Researcher: The target is a DUF2007 domain-containing protein from Weeksellaceae, possibly just one domain of it, and the binder is a nanobody.

Target sequence: MKNPVPVFESESEKEIITVKALLEDAGIAVTDSGADHPKEDNGLASLFVDLPDEARAFKIIDAWLQENESE

Starting nanobody: QVQLVESGGGLVQAGDSLRLSCAASGRIRSNYVLAWFRQAPGKEREFVAAIRWIGSSTYYADSVRGRFTISKDNAKNTVNLRMNSLKSEDTAIYYCAALRPYAGDYIYDEEEYDYWGQGTQVTVSS

A model of the two together, with the target as the first chain:
């Protein structure tokens, strides 16, 4: 991953796993930062994609959030 | 649940710079889009600039591209608009707005924004 940018973060490991799988199913390479930055992460995990994939990732994430967000 | 308060407006001369801030109170999710709109006297409100709270995506209206810079400060829970090379046509009430994420290309449409501030006046005299 040459230019990683964050596209999602959550306190919920379940959300991280779900969103990571959605992005990977779409062919987007994903890096999970939770294991790499425990001190600075402070319990939040982040998903990173390569910069050229950012727009596609947001489209997928936004659709997922729309279906799963409490009104 | 989210309240937005703009500050930093004022009277400046053409060619001057000005920095607007939008302070958010309440819960801002990392995937929200924060934007600035403006409304000049006798005109419809128009999109100025937007930034996603997470990531690096920024968006600008053609009329301000290269002159205005939107940025965020996560520690202060603020979004900022630095306006350089101001012109008289930049005179307007500037509004901060927040958009919950939805599918589609909707960032430019004021109808899609859920939360709005009260606005701050920017006046650029010639």
């Amino acid at each position: 991953m040459k230019n990683p940018v964050p596209v999602f973060e959550s306190e919920s490991e379940k959300e991280i796993i779900t969103v990571k799988a959605l992005l990977e199913d779409a062919g987007i390479a994903v890096t999970d930062s939770g294991a790499d930055h425990p001190k600075e992460d402070n319990g939040l995990a982040s998903l990173f994609v390569d910069l050229p994939d950012e727009a596609r990732a947001f489209k997928i994430i936004d659709a997922w959030l729309q279906e799963n967000e409490s009104e | 649940q989210v309240q937005l308060v703009e500050s930093g407006g004022g009277l400046v001369q053409a060619g001057d710079s000005l920095r607007l801030s939008c302070a958010a109170s309440g819960r801002i999710r990392s995937n929200y889009v924060l934007a600035w709109f403006r409304q000049a006297p006798g005109k419809e409100r128009e999109f100025v600039a937007a930034i996603r709270w997470i990531g690096s995506s920024t968006y600008y209206a053609d009329s301000v591209r290269g002159r205005f810079t939107i940025s965020k400060d996560n520690a202060k829970n603020t979004v900022n608009l630095r306006m350089n090379s101001l012109k008289s046509e930049d005179t307007a009430i500037y509004y901060c707005a927040a958009l919950r994420p939805y599918a589609g290309d909707y960032i430019y449409d004021e109808e899609e924004y859920d939360y709005w501030g009260q606005g701050t006046q920017v006046t650029v005299s010639s």

Where is the site?

Modeller: It spans a target strand from Val5 to Glu9, a helical face bearing Glu54, Phe58, Asp62, Leu65 and Gln66, and the acidic tail with Glu69 and Glu71. Numbering is sequential along each chain, not by an antibody scheme. All structures and binding outcomes here are computer predictions, not measurements.

Researcher: Each design changes the parent, meaning the best nanobody so far. What does Arg52Ser/Gly55Ile in CDR2 do?

Modeller: It is expected to reduce affinity. The parent's Arg52 lies against target Phe58 and forms a salt bridge with Asp62, while Gly55 makes a backbone hydrogen bond with target Pro6. Serine cannot replace that charge, and isoleucine may crowd the strand. The variant has no reliable pose, so the parent stays.

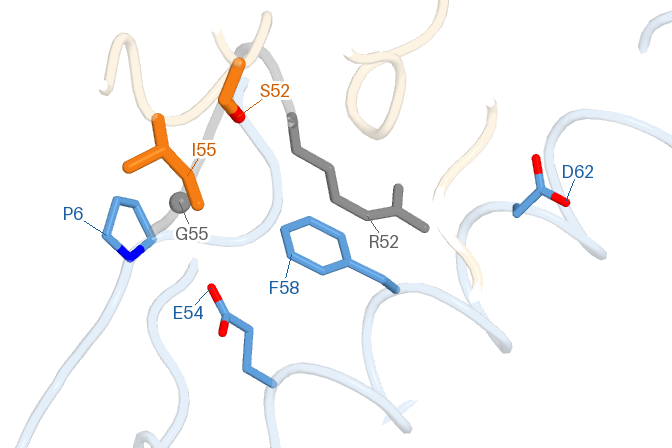
Gly55Ile/Arg52Ser by target Pro6, Phe58 and Asp62, with old side chains gray, new ones orange and target residues blue. These views use one predicted model apiece and draw its polar contacts as dashes; only those that persist from model to model count as bonds in the text.

Researcher: And Ser57Thr/Pro101Arg/Ala103Ser?

Modeller: Predicted affinity is about unchanged, and we keep the parent. Thr57 loses serine's hydrogen bond to target Glu54. In CDR3, Arg101 only grazes Gln66 and Glu69, and Ser103 gives up alanine's contacts with Ala63 and Gln66. Binder Tyr102 now rests on Asp62, as Pro101 did, which may compensate.

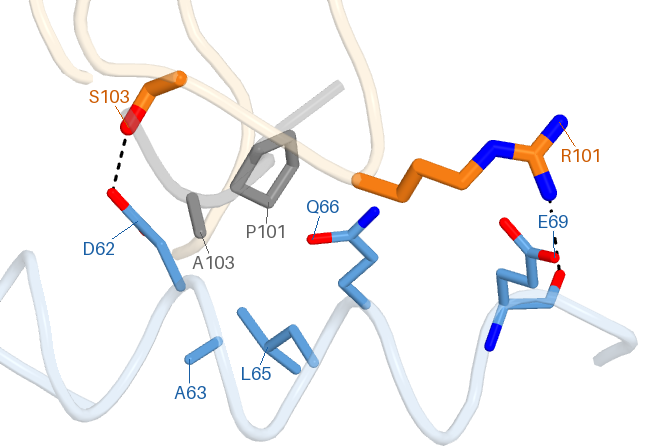
Pro101Arg/Ala103Ser near target Asp62, Gln66 and Glu69.

Researcher: What about Ser30Thr/Ser56Thr?

Modeller: This design is more likely to bind, by the model, and becomes the parent. Position 30 in CDR1 still touches target Glu9, and position 56 in CDR2 keeps its backbone and side-chain hydrogen bonds to Glu54. The contacts don't explain the gain, though threonine's branching might steady a loop.

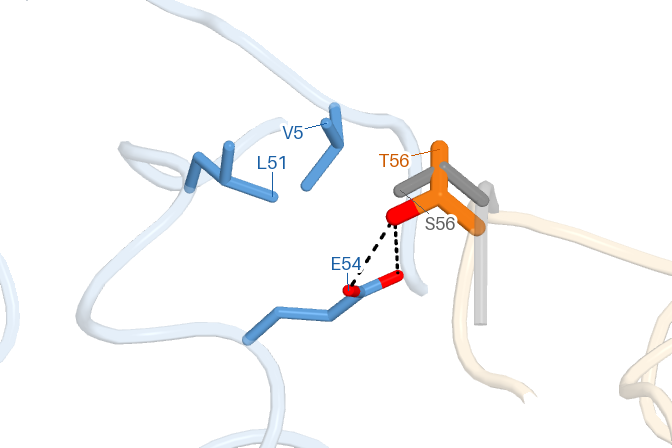
Ser56Thr beside target Val5, Leu51 and Glu54.

Researcher: How does Ile54Thr/Ser57Thr fare?

Modeller: It is expected to reduce affinity sharply and is dropped. Binder Ile54 nestles between target Phe58 and the strand from Pro6 to Glu9, a poor place for a hydroxyl. The variant's placement is uncertain, but Thr57 was tolerated earlier, so I suspect Thr54.

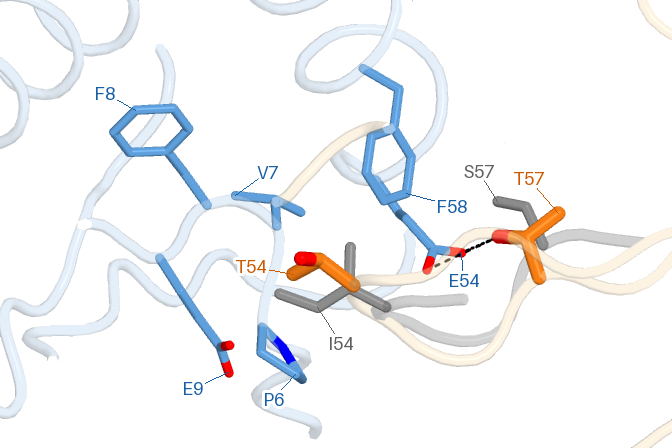
Ile54Thr/Ser57Thr near target Pro6, Phe8, Glu54 and Phe58.

Researcher: Over in CDR3, Pro101Asn/Ala103His?

Modeller: By the model, it is less likely to bind, so the parent stands. Both original residues only brush the target helix around Asp62, and the variant has no dependable pose. Losing proline's rigidity or adding histidine's bulk might unsettle the loop.

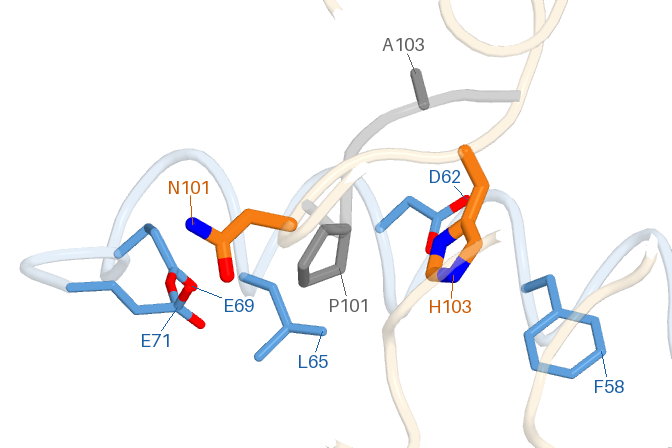
Ala103His/Pro101Asn laid onto the parent's pose, near target Asp62 and Leu65.

Researcher: What comes of Arg29Gln/Ser57Leu/Arg100Gly?

Modeller: A large drop in affinity is expected, and none is kept. Binder Arg29 pairs with target Glu71, Arg100 skims Glu69 and Glu71, and Ser57 hydrogen-bonds to Glu54. No clear pose emerges, but removing two positive charges beside an acidic tail is a plausible cause.

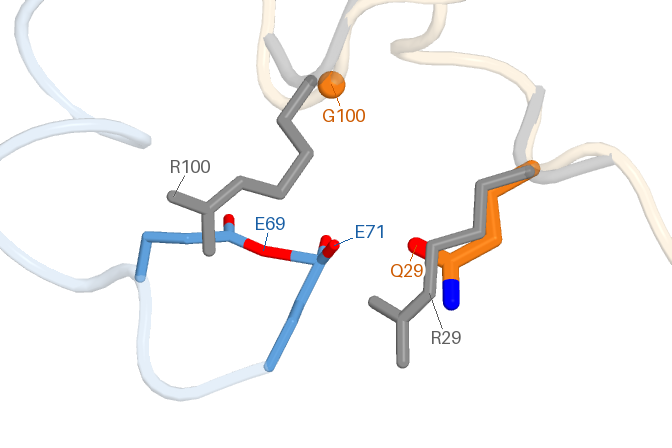
Arg29Gln/Arg100Gly overlaid on the parent's pose, by target Glu69 and Glu71.

Researcher: And Tyr32Phe/Arg100Asp/Tyr102Glu?

Modeller: It is much less likely to bind, by the model, and is set aside. Binder Tyr32 and Arg100 lie near target Glu71, and Tyr102 leans on Gln66. The new carboxylates would face an already negative surface, so repulsion seems likely, although the model cannot place this variant with confidence.

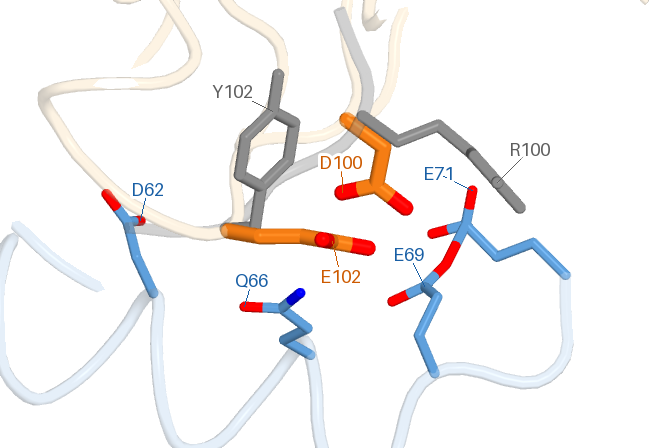
Tyr102Glu/Arg100Asp on the parent's pose, with target Asp62, Gln66, Glu69 and Glu71.

Researcher: What happens with Tyr32Leu/Arg52Tyr/Gly104Leu?

Modeller: Expected affinity falls steeply, leaving the parent in place. Binder Tyr32 and Gly104 have little or no target contact. Tyrosine at 52 might still cover target Phe58 but, like serine, cannot form a salt bridge with Asp62. That is an inference, since the pose is unresolved.

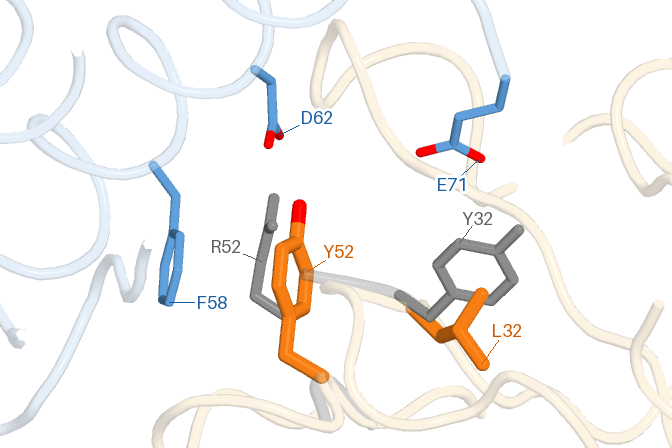
Arg52Tyr/Tyr32Leu superposed on the parent's pose, near target Phe58, Asp62 and Glu71.

Researcher: How about Thr56Ser/Tyr102Pro/Asp114Lys?

Modeller: This is expected to reduce affinity and is not kept. Serine could still hydrogen-bond to target Glu54, proline removes the ring that meets Gln66, and binder Asp114 has no lasting target contact. Without a trustworthy pose, the cause stays open.

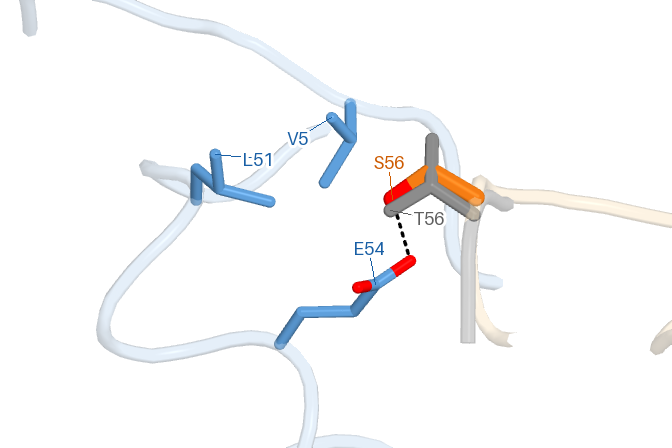
Thr56Ser near target Val5, Leu51 and Glu54.

Researcher: And Arg29Lys/Pro101Arg?

Modeller: The model finds it about as likely to bind, so the parent remains. Neither new side chain holds onto the target, so position 29's salt bridge to Glu71 goes, as does binder Asn31's contact with Leu65. Possibly offsetting this, binder Ser57 meets Phe58, Tyr102 meets Leu65, and Gly104's backbone hydrogen-bonds to Asp62.

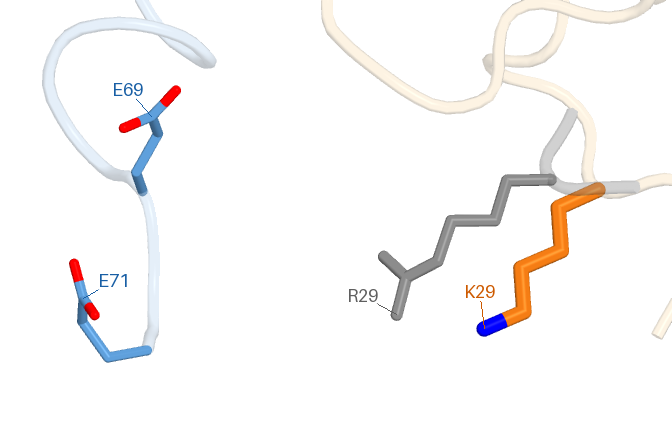
Arg29Lys by target Glu69 and Glu71.

Researcher: What does Ser57Ile/Pro101Arg/Tyr102Pro do?

Modeller: It is expected to enhance affinity greatly and becomes the parent. Ile57 trades a hydrogen bond for nonpolar contact with target Glu54, Ala55 and Phe58. Arg101 hydrogen-bonds through its backbone to Gln66 and reaches the backbone of Glu69. Pro102 sits on Asp62, while binder Ala103 takes over tyrosine's contact with Gln66. Arg101 and Pro102 each appeared earlier without a gain, so the benefit may come from Ile57, or from the neighbouring proline positioning the arginine.

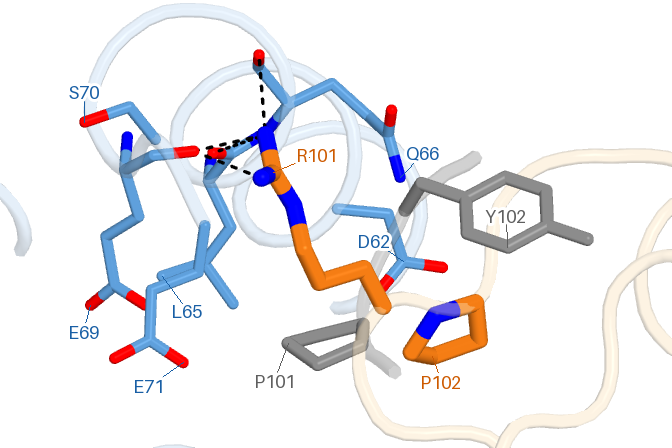
Pro101Arg/Tyr102Pro near target Asp62, Gln66 and Glu69.

Researcher: From there, Arg27Lys/Arg101Ser/Ala103Asn?

Modeller: By the model, binding is far less likely, and the design is dropped. Lys27 in CDR1 preserves a salt bridge with target Glu11, and Asn103 still touches Gln66. Ser101 keeps the backbone bond to Gln66 but loses Glu69, suggesting that arginine's reach and charge matter.

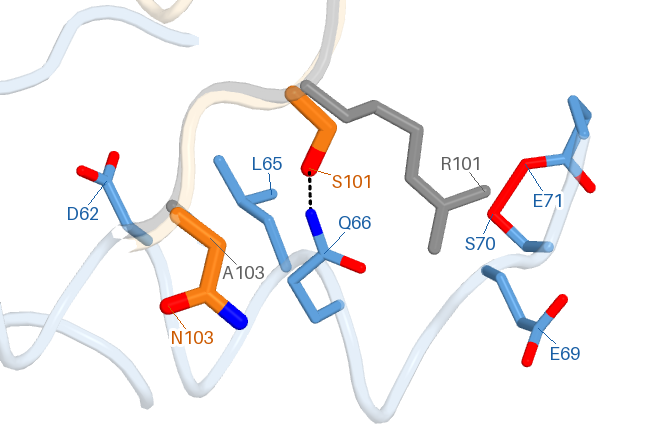
Arg101Ser/Ala103Asn beside target Gln66 and Glu69.

Researcher: And Thr30Ser/Ile54Val/Tyr106Phe?

Modeller: These are expected to enhance affinity, giving a new parent. The smaller Val54 retains target Pro6, Val7 and Phe58 but lets go of Phe8 and Glu9. Ser30 now touches both and hydrogen-bonds to Glu9's backbone, so trimming these side chains may let CDR1 settle against the strand. Phe106 in CDR3 just skims Gln66, as tyrosine did.

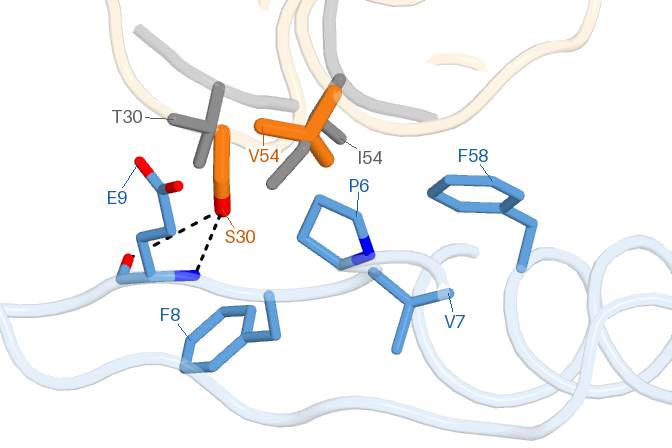
Ile54Val/Thr30Ser along target Pro6 to Glu9 and Phe58.

Researcher: What of Ile57His/Pro102Asn/Ala103Phe?

Modeller: They are expected to reduce affinity considerably, so the parent holds. His57 gains a backbone hydrogen bond to target Glu54 but loses Ala55. Asn102 hydrogen-bonds to Asp62, and Phe103 adds contact with Ala63. However, binder Arg100 loses a salt bridge to Glu71, and Arg101 its backbone bond to Gln66. The local gains may come at the cost of shifting CDR3.

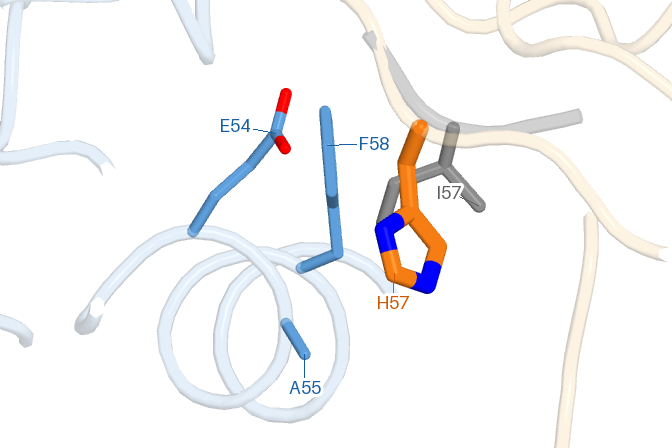
Ile57His against target Glu54, Ala55 and Phe58.

Researcher: How does Val54Ile/Thr56Ser/Leu99Ala compare?

Modeller: It is less likely to bind, by the model, and is not carried forward. Ile54 regains target Phe8 and Glu9, but binder Ser30 loses Phe8, as if they compete for room. Ser56 keeps its bonds to Glu54. Position 99 has no stable target contact, yet Pro102 and Ala103 leave the helix, so Leu99 may support CDR3.

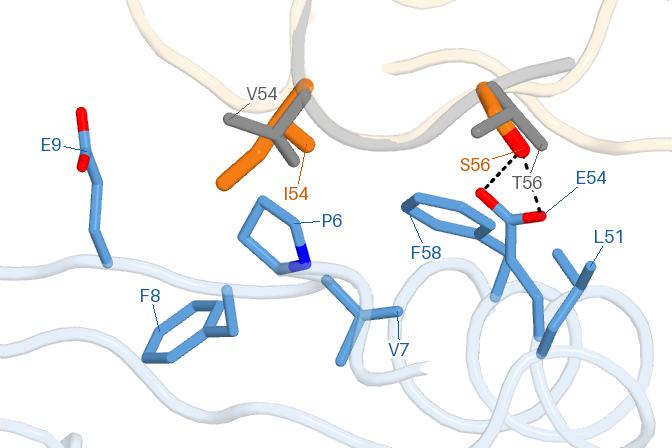
Val54Ile/Thr56Ser near target Phe8, Glu9, Glu54 and Phe58.

Researcher: And Val54His/Ile57Lys?

Modeller: Affinity is expected to be much lower, and the parent stays. Both original side chains give nonpolar cover to target Phe58. A polar ring and a charged chain probably fit poorly there, even with Glu54 nearby, though no firm pose confirms it.

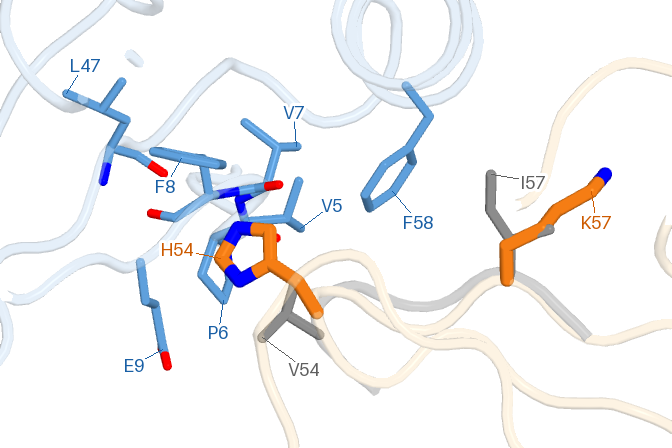
Val54His/Ile57Lys laid onto the parent's pose, near target Pro6, Val7 and Phe58.

Researcher: What about Val54Ile/Arg101Asn/Pro102Tyr?

Modeller: The model makes it far less likely to bind, and it is discarded. The parent's Arg101 forms a salt bridge with target Glu69 and a hydrogen bond to Asn68's backbone, while Pro102 rests on Asp62. Asparagine is shorter and neutral, and Ile54 may crowd the strand, but the pose is too uncertain to divide the blame.

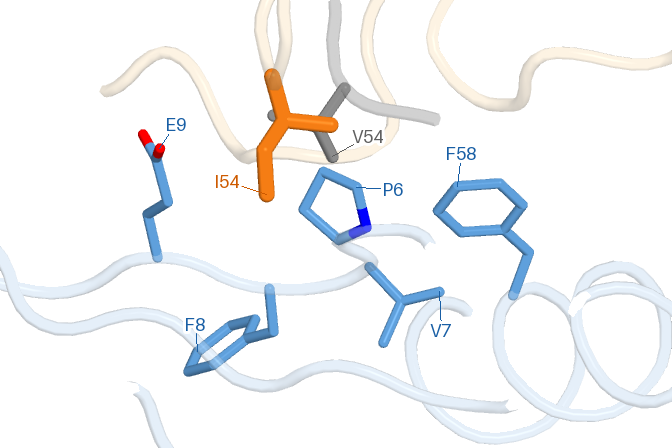
Val54Ile beside target Pro6 to Glu9 and Phe58.

Researcher: Which design is best overall?

Modeller: The one carrying Ile54Val/Ser56Thr/Ser57Ile/Pro101Arg/Tyr102Pro/Tyr106Phe, with Ser30 restored. It is expected to enhance affinity greatly over the start, and its predicted interface is confident.

Final nanobody: QVQLVESGGGLVQAGDSLRLSCAASGRIRSNYVLAWFRQAPGKEREFVAAIRWVGTITYYADSVRGRFTISKDNAKNTVNLRMNSLKSEDTAIYYCAALRRPAGDFIYDEEEYDYWGQGTQVTVSS

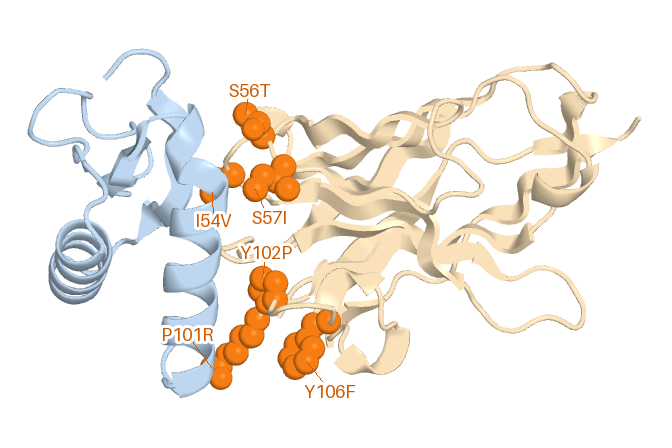
The whole final complex, with the target pale blue, the binder pale orange and side chains that differ from the start as orange spheres.

Researcher: So what does this target want from a binder?

Modeller: The predictions favor nonpolar packing around target Phe58, with arginines for the acidic helix and tail. In the binder's CDR2, that means Val54 and Ile57 for packing, Arg52 paired with Asp62, Gly55 against Pro6, and Thr56 bonded to Glu54. In CDR1, little Ser30 fits the strand at Phe8 and Glu9, and Asn31 touches Leu65. In CDR3, Arg100 and Arg101 engage Glu71 and Glu69, while compact Pro102 and Ala103 lie on the helix.

They disfavor polar replacements at binder position 54, histidine or lysine at 57, bulk at 103, new acidic residues in CDR3, and removing the arginines at 52, 100 or 101. Since every design changes several residues, these preferences are inferred from combinations.